# Reworking a nanobody against a Deinococcus PsbP domain protein

The starting design was a 121-residue nanobody modelled against a PsbP C-terminal domain-containing protein from Deinococcus.

Target sequence: MKTLHGWTVAAALTLASTALGATFTDKANGFSVTPPAGWNRGNVQGVAVIYGSPTKVDGFTPNVNVAVETLPGTISLTEYGRAGDVQFVKAIPGAKKVSSVRSTLGGYPAISQVYTGTVQGHALYFTQTFAVVGKRAYVLTGTTTPARASMLAPQMAAFVKSFRVLR

Starting nanobody: QVQLQESGGGLVQPGGSLRLSCAASGRISSDYASSWFRQAPGKEREFVATASDSGDKRFYADSVQGRFTVSRDNAKNTVYLQMNSLKPEDTAVYYCAIFTLRSPGVMRMYWGQGTQVTVSS

Modelled complex:
């Protein structure tokens, strides 16, 4: 029942060593993004794309991902952020919102937030940047341990900077 | 993928009751929270109630505390909102939302399309 799905990546061995950071394009969801160099693309239900670090930290695989949500009705960026805060704080044991600042994502107004909390036995650090674009929310999430947060920060910043909304 | 369908909305007089249902289809892990939000005309969408994945922890907005009860039937993948002592200010479109935790760091919110609740004499 409570199965923790690890990364199952059948990546070609020789190609992974080049650290390509190849841009990913999702025409159906209308975005492109470029992963950190050397990270491996995974296949996880619920996100449009996910990239995992080649190295684990305390049994956890640091990752960055893009989720795309279809929004009912009209919801502002601020309202969307409040909804996510309620869900995160109520759902995650020991959840703590560390920061929230206004930012940009793909040229759109965005909010960038940091949370900590315990998920499936891991004490984790989450950094998110999200924007509401028409009837979609684009949510970029980077996850690692608190001790490794400073290593993730520049990788997440580059990931966010690479994000584009496609016409 | 998870799809959500709200039902049970309608027109009711002040002081009346309604029970909203949110049926989830598709595969759902036990690592999620289920919430109700509402949006009145011309206003921002606001939180109403949340039930944890086990259903033993429930949280309410101050404006509905003591009048609304959220509950879950995990066997039916359904979340309920019992609304008692309804007031005109409860008039809104009510949205079900499910927060999932597929893997650490893979967090997703799913939204239903909403159901209208109108409280008027």
């Amino acid at each position: 029942m409570k199965t923790l799905h690890g990364w199952t990546v059948a990546a070609a061995l020789t190609l992974a060593s080049t650290a390509l950071g190849a841009t990913f394009t999702d025409k159906a969801n209308g975005f492109s993004v470029t992963p950190p160099a050397g990270w491996n693309r995974g296949n996880v239900q619920g996100v449009a794309v996910i990239y995992g670090s080649p190295t684990k930290v305390d049994g956890f695989t640091p990752n960055v991902n893009v989720a795309v949500e279809t929004l009912p009705g009209t919801i502002s960026l601020t309202e969307y952020g409040r909804a996510g805060d309620v869900q995160f704080v109520k759902a995650i044991p020991g959840a703590k919102k560390v920061s929230s600042v206004r930012s940009t994502l793909g040229g759109y107004p965005a909010i960038s937030q940091v949370y900590t909390g315990t998920v499936q036995g891991h004490a984790l650090y989450f950094t998110q940047t999200f924007a509401v674009v028409g009837k979609r929310a684009y949510v970029l999430t980077g996850t690692t341990t608190p001790a490794r947060a400073s290593m993730l920060a520049p990788q997440m910043a580059a990931f966010v900077k690479s994000f584009r909304v496609l016409r | 993928q998870v799809q959500l369908q709200e039902s049970g909305g309608g027109l009711v007089q002040p002081g009346g009751s309604l029970r909203l249902s949110c049926a989830a289809s598709g595969r759902i892990s036990s690592d999620y929270a289920s919430s109700w939000f509402r949006q009145a005309p011309g206003k921002e969408r606001e939180f109403v109630a949340t039930a944890s994945d086990s259903g033993d922890k429930r949280f309410y907005a101050d404006s509905v505390q003591g009048r609304f009860t959220v509950s879950r039937d995990n066997a039916k993948n359904t979340v309920y909102l019992q609304m008692n002592s309804l007031k005109p200010e409860d008039t809104a479109v009510y949205y079900c939302a499910i927060f999932t935790l597929r893997s650490p760091g893979v967090m997703r919110m799913y939204w239903g399309q909403g159901t209208q609740v109108t409280v008027s004499s």

The nanobody laid its framework, including Phe37, Phe47 and Trp111, along the target's helical stretch from Glu79 to Ala91. Its CDR3 loop reached across to target Phe60, Phe88, Val119 and Phe126. Nothing here was made or assayed, so all structures and outcomes are computed predictions. Each variant was built on the best design so far, the incumbent, and compared with it.

## 1. Phe99 to Leu and Leu101 to Ile

Replacing Phe99 with Leu and Leu101 with Ile, both in CDR3, gave a variant that outperformed the starting design in silico. Phe99 had covered target Gln87, Phe88 and Ala91, whereas leucine reached only Gln87. Leu101 had rested on target Ile92, while isoleucine merely grazed Ile92, Val119 and Gln120. Reduced contact does not readily explain a gain, though the smaller residue at 99 may have eased crowding. Both replacements were kept.

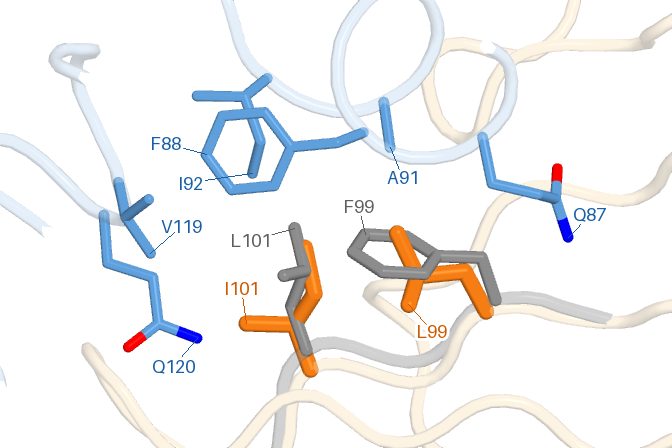
Phe99 to Leu and Leu101 to Ile, with old side chains in gray, new ones in orange and target residues, including Gln87, Phe88 and Ile92, in blue. In every panel, a dashed line is a polar contact in that particular model; the description keeps to bonds found in a majority of the models.

## 2. Ala33 to Val and Gly105 to Ala

Together, Ala33 to Val in CDR1 and Gly105 to Ala in CDR3 were predicted to be advantageous. Valine kept the contact with target Ala91 and added Gln87. Position 105 exchanged a backbone hydrogen bond to target Asn65 for one to Gln120, and now nestled against Phe60, Val119 and Phe126. Nearby, binder Ile101 settled onto target Gln120 as binder Pro104 left it. Either added side-chain bulk could have filled spare room, and both replacements were carried forward.

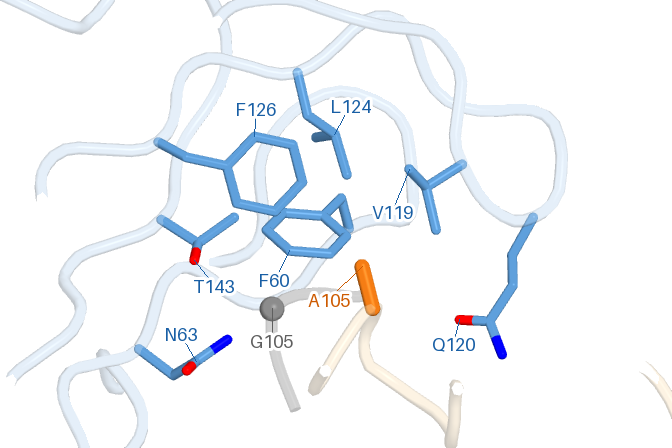
Gly105 to Ala among target Phe60, Val119, Gln120 and Phe126.

## 3. Pro104 to Ile and Arg108 to Ser

The CDR3 pair Pro104 to Ile and Arg108 to Ser was far inferior by the score and was dropped. Pro104 had leaned on target Phe60, with a backbone hydrogen bond to Asn63. Arg108 had lain against target Glu69 and hydrogen-bonded to the backbone of Gly46 and Val68. The variant could not be placed reliably, but serine is probably too short to make arginine's bonds.

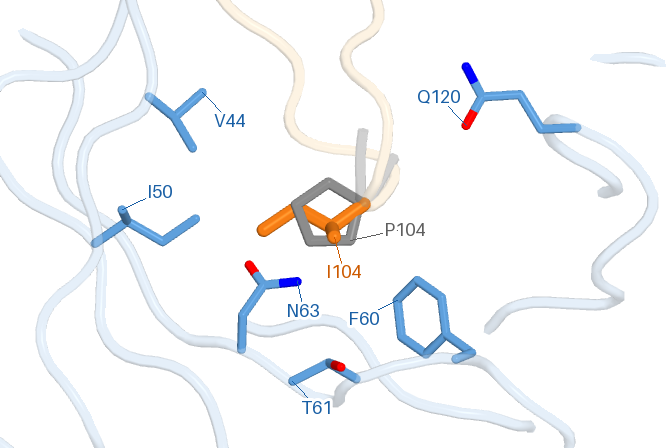
Pro104 to Ile near target Phe60, Asn63 and Gln120.

## 4. Met109 to Arg

Changing CDR3 Met109 to Arg made the design superior by the score. In the incumbent, methionine had simply rested against target Gln87. Arginine formed a salt bridge with target Glu69 and hydrogen bonds with Tyr80 and Gln87, and binder Trp111 also gained a hydrogen bond to Glu69. A long, positively charged donor seemed to satisfy polar groups that methionine could not. This variant became the incumbent.

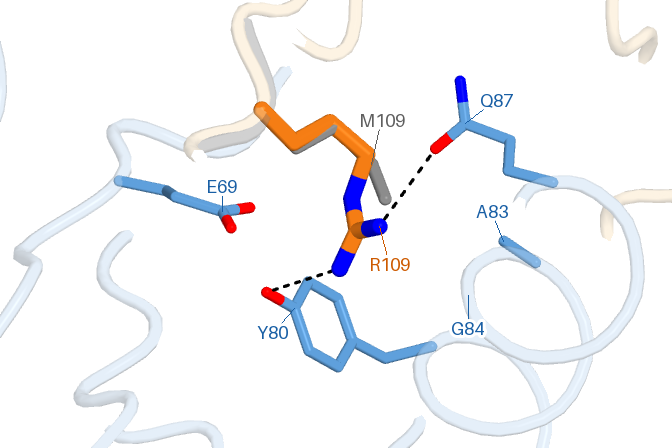
Met109 to Arg beside target Glu69, Tyr80 and Gln87.

## 5. Leu99 to Tyr and Tyr110 to Phe

With Leu99 to Tyr and Tyr110 to Phe in CDR3, the design underperformed badly in silico, so the incumbent stayed. Tyr99 spread beyond target Gln87 onto Phe88 and Ala91, but binder Ser35 lost its hydrogen bond to Gln87, and binder Ile101 came away from target Gln120. Tyr110 had only brushed target Gly46, and phenylalanine found no lasting partner. The ring at 99 may have displaced its neighbours, although the missing hydroxyl at 110 could also have mattered.

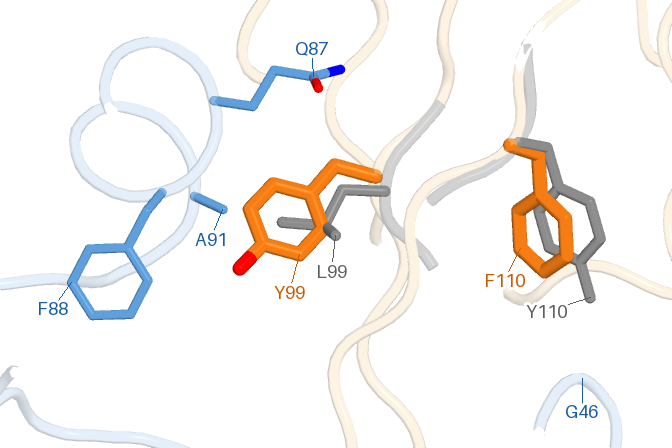
Leu99 to Tyr and Tyr110 to Phe with target Gly46, Gln87, Phe88 and Ala91.

## 6. Thr50 to Gln and Ile101 to Leu

Combining Thr50 to Gln in CDR2 with Ile101 to Leu was predicted to be severely damaging, and neither was kept. Thr50 had sat against target Lys90, and Ile101 against target Gln120. No dependable model of the new complex emerged. Leucine had been accommodated at 101 in the starting design, which casts some suspicion on the longer glutamine without settling the matter.

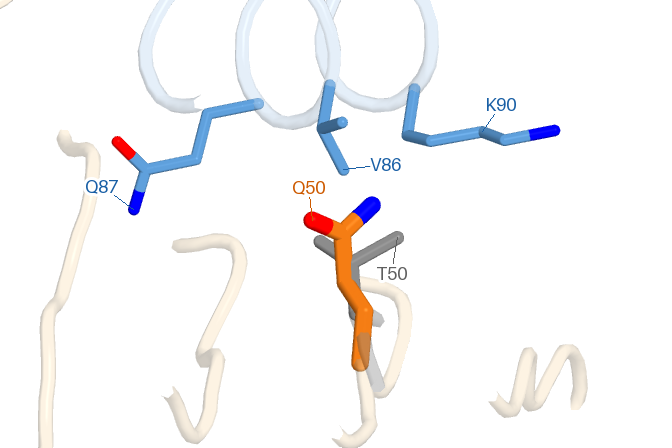
Thr50 to Gln next to target Val86, Gln87 and Lys90.

## 7. Ala51 to Ser and Ala105 to Val

Ala51 to Ser in CDR2, paired with Ala105 to Val, was predicted to be tolerated, with no gain. Either residue at 51 only skimmed target Ala91. Val105 extended the packing from target Phe60 and Val119 to Gln120, Leu124 and Phe126, but lacked alanine's backbone bond to Gln120. Binder Pro104 also lost its hold on target Phe60 and Asn63. Gains and losses plausibly cancelled, and the incumbent remained.

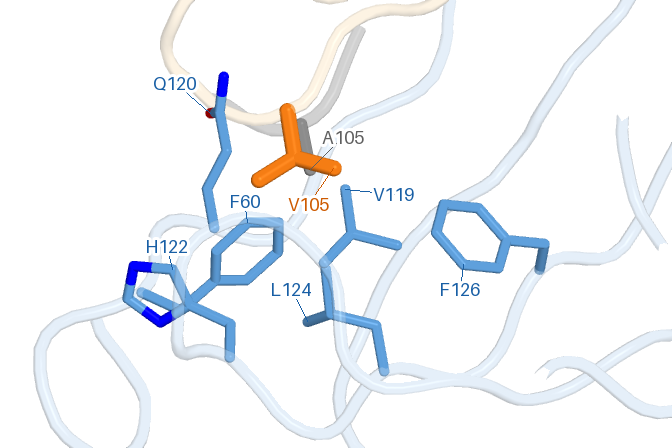
Ala105 to Val among target Phe60, Val119, Leu124 and Phe126.

## 8. Ser103 to Val and Tyr110 to Asn

The variant carrying Ser103 to Val and Tyr110 to Asn in CDR3 was greatly inferior by the score and was discarded. Ser103 had made only glancing contact with target Val44 and Gln120, as had Tyr110 with target Gly46, and the new arrangement was uncertain. Such faint contacts do not explain the loss. A change in the loop's own shape is one possibility.

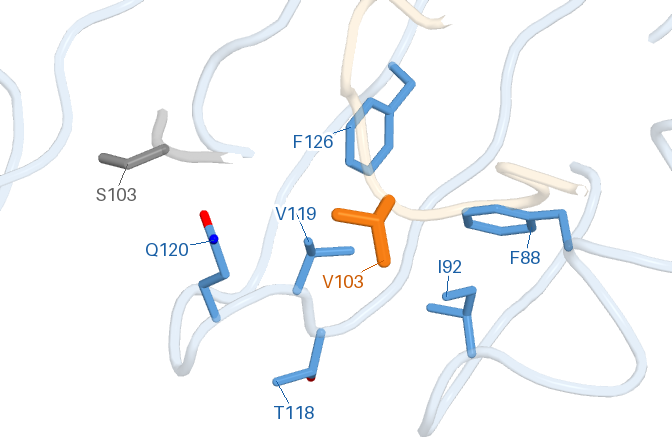
Ser103 to Val, overlaid on the earlier design's pose, near target Ile92, Val119 and Gln120.

## 9. Arg109 to Tyr

On its own, Arg109 to Tyr underperformed by a wide margin in silico. The prediction found no convincing placement for this variant. Tyrosine cannot reproduce the salt bridge to target Glu69, and its rigid ring probably fitted poorly where flexible arginine had reached Tyr80 and Gln87. Arginine stayed.

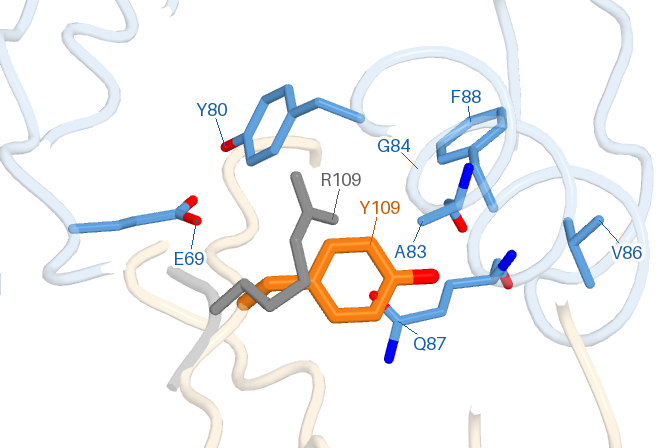
Arg109 to Tyr, superimposed on the earlier design's pose, with target Glu69, Tyr80 and Gln87.

## 10. Asp53 to Ser and Pro104 to Leu

Asp53 to Ser in CDR2 and Pro104 to Leu left the design about level by the score. Asp53 had scarcely reached target Ala91, and serine made no consistent contact. Leu104 gave up proline's contact with target Phe60 but kept the backbone bond to Asn63, while binder Arg102 gained a backbone bond to target Gln120, perhaps in compensation. Neither replacement was adopted.

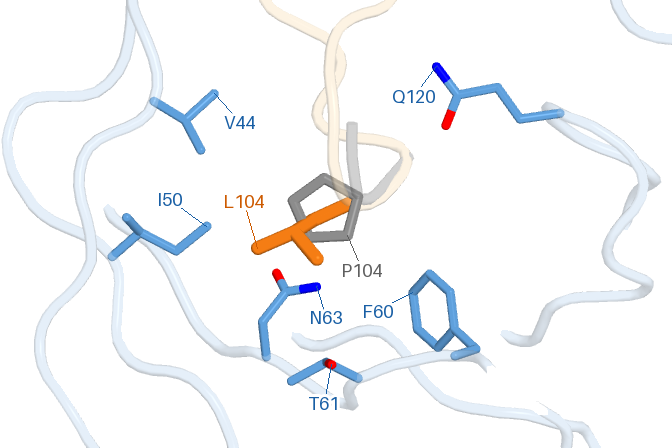
Pro104 to Leu near target Phe60, Asn63 and Gln120.

## 11. Met107 to Asn

Replacing CDR3 Met107 with Asn was predicted to be highly damaging. Methionine had lain against the rings of target Phe88 and Phe126, whereas the variant had no trustworthy binding geometry. A short polar amide would probably pay to shed its water without filling that hydrophobic space. Methionine was retained.

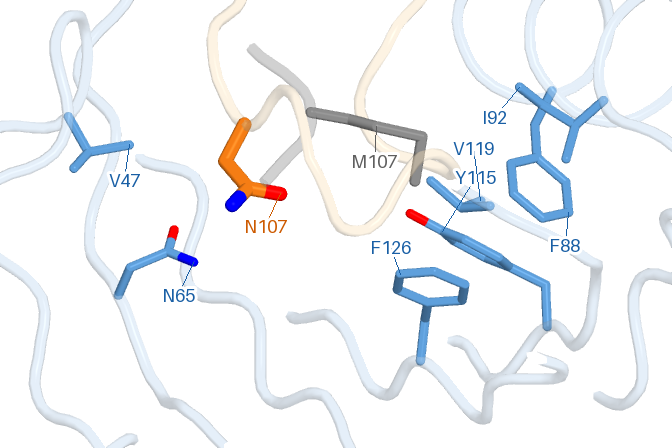
Met107 to Asn, laid onto the earlier design's pose, among target Phe88, Tyr115 and Phe126.

## 12. Pro104 to Leu

Made alone, Pro104 to Leu roughly matched the incumbent in silico and did not displace it. As in variant 10, contact with target Phe60 disappeared, the backbone bond to Asn63 survived, and binder Arg102 bonded to target Gln120. This suggested that the proline ring was dispensable and that Asp53 to Ser had made little difference.

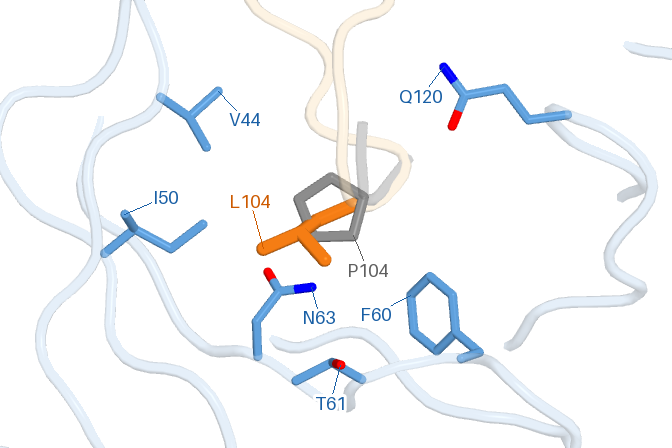
Pro104 to Leu with target Val44, Phe60, Asn63 and Gln120.

## 13. Pro104 to Ala and Arg109 to Leu

Pro104 to Ala with Arg109 to Leu was inferior by the score and was set aside. Ala104 kept just the backbone bond to target Asn63, as the tolerated leucine had. Leu109 touched target Tyr80, but arginine's salt bridge and hydrogen bonds were gone, as was the bond from binder Trp111 to target Glu69. Losing that polar network was the likelier cause.

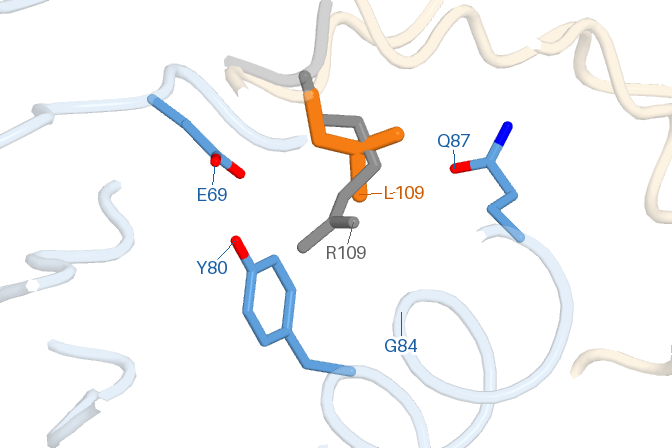
Arg109 to Leu beside target Glu69, Tyr80 and Gln87.

## 14. Leu99 to Gly and Tyr110 to Gln

After Leu99 to Gly and Tyr110 to Gln, the design underperformed heavily in silico, and both were rejected. Its position on the target was unresolved. Glycine removed the side chain that had met target Gln87 and may have loosened CDR3. Tyr110 had hardly engaged target Gly46, but it might have supported the loop, so either replacement could have been responsible.

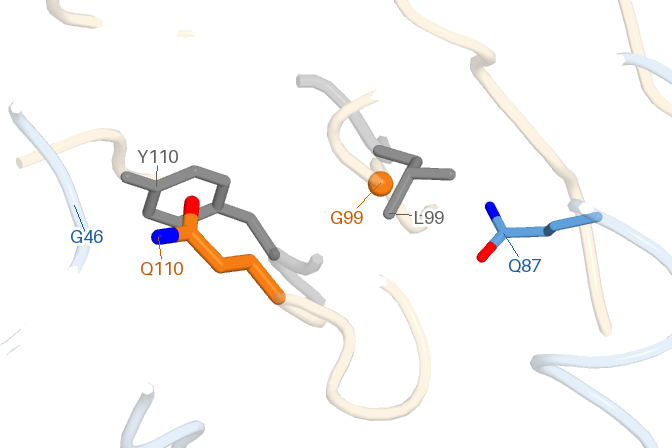
Leu99 to Gly and Tyr110 to Gln, overlaid on the earlier design's pose, with target Gly46 and Gln87.

## 15. Ser103 to Thr

Ser103 to Thr was predicted to be tolerated, ranking about even with the incumbent. Where serine had grazed target Val44 and Gln120, threonine formed a hydrogen bond to Gln120. That bond may have offered little over the bonds to water it replaced. Serine remained in place.

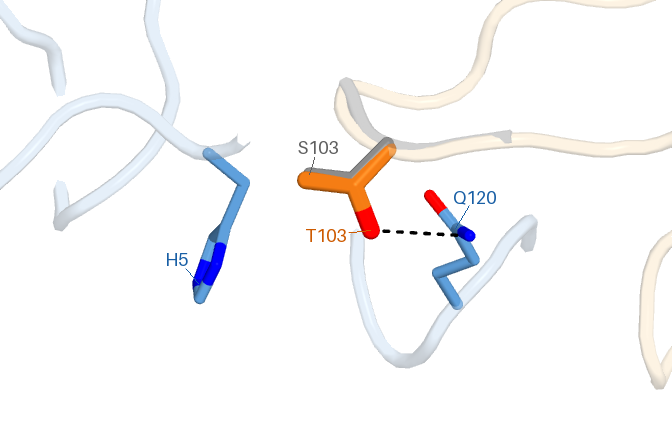
Ser103 to Thr near target His5 and Gln120.

## 16. Ser52 to Ile and Leu99 to Phe

Joining Ser52 to Ile in CDR2 with Leu99 to Phe gave a variant far inferior by the score, which was not kept. Position 52 shifted from target Ala91 to Lys90. Phe99 added target Phe88 and Ala91 to the Gln87 contact, while binder Ile101 lost its packing on target Gln120. The resemblance to variant 5 suggested that a ring at 99 disturbed the loop, though Ile52 may have contributed.

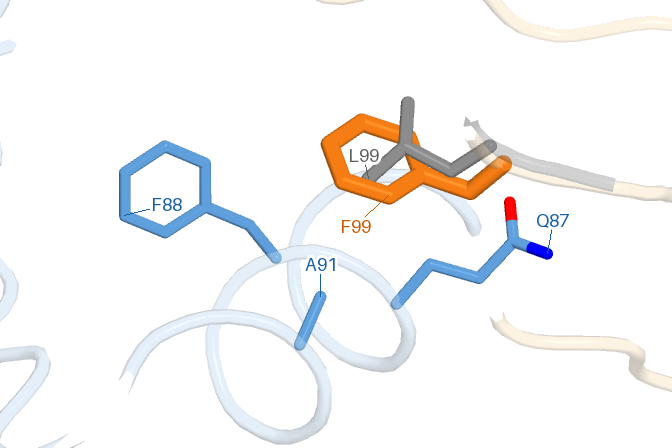
Leu99 to Phe against target Gln87, Phe88 and Ala91.

## What the predictions favor for this target

The best design was variant 4, far superior to the start by the score and with a confidently predicted interface. It carried Ala33 to Val, Phe99 to Leu, Leu101 to Ile, Gly105 to Ala and Met109 to Arg.

Final nanobody: QVQLQESGGGLVQPGGSLRLSCAASGRISSDYVSSWFRQAPGKEREFVATASDSGDKRFYADSVQGRFTVSRDNAKNTVYLQMNSLKPEDTAVYYCAILTIRSPAVMRRYWGQGTQVTVSS

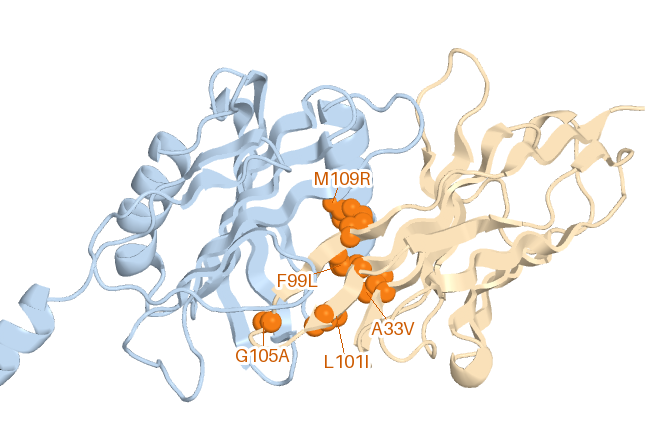
The whole final complex, with the target pale blue, the binder pale orange and side chains that differ from the start as orange spheres.

The clearest preferences came from single replacements. The predictions favored arginine at binder position 109, facing target Glu69, Tyr80 and Gln87, and hydrophobic methionine at 107, against target Phe88 and Phe126. Paired replacements gave less direct support to aliphatic side chains at binder positions 33, 99 and 101, alanine or valine at 105, and arginine at 108 to reach the target's backbone. The framework contacts along the helix persisted but were never varied.

Binder position 104 accepted leucine, and 103 accepted threonine. The predictions argued against a short polar residue at 107, tyrosine and probably leucine at 109, and, less certainly, an aromatic ring or glycine at 99. They also favored leaving binder Tyr110 alone, since every variant that changed it fell far behind, although always alongside another replacement.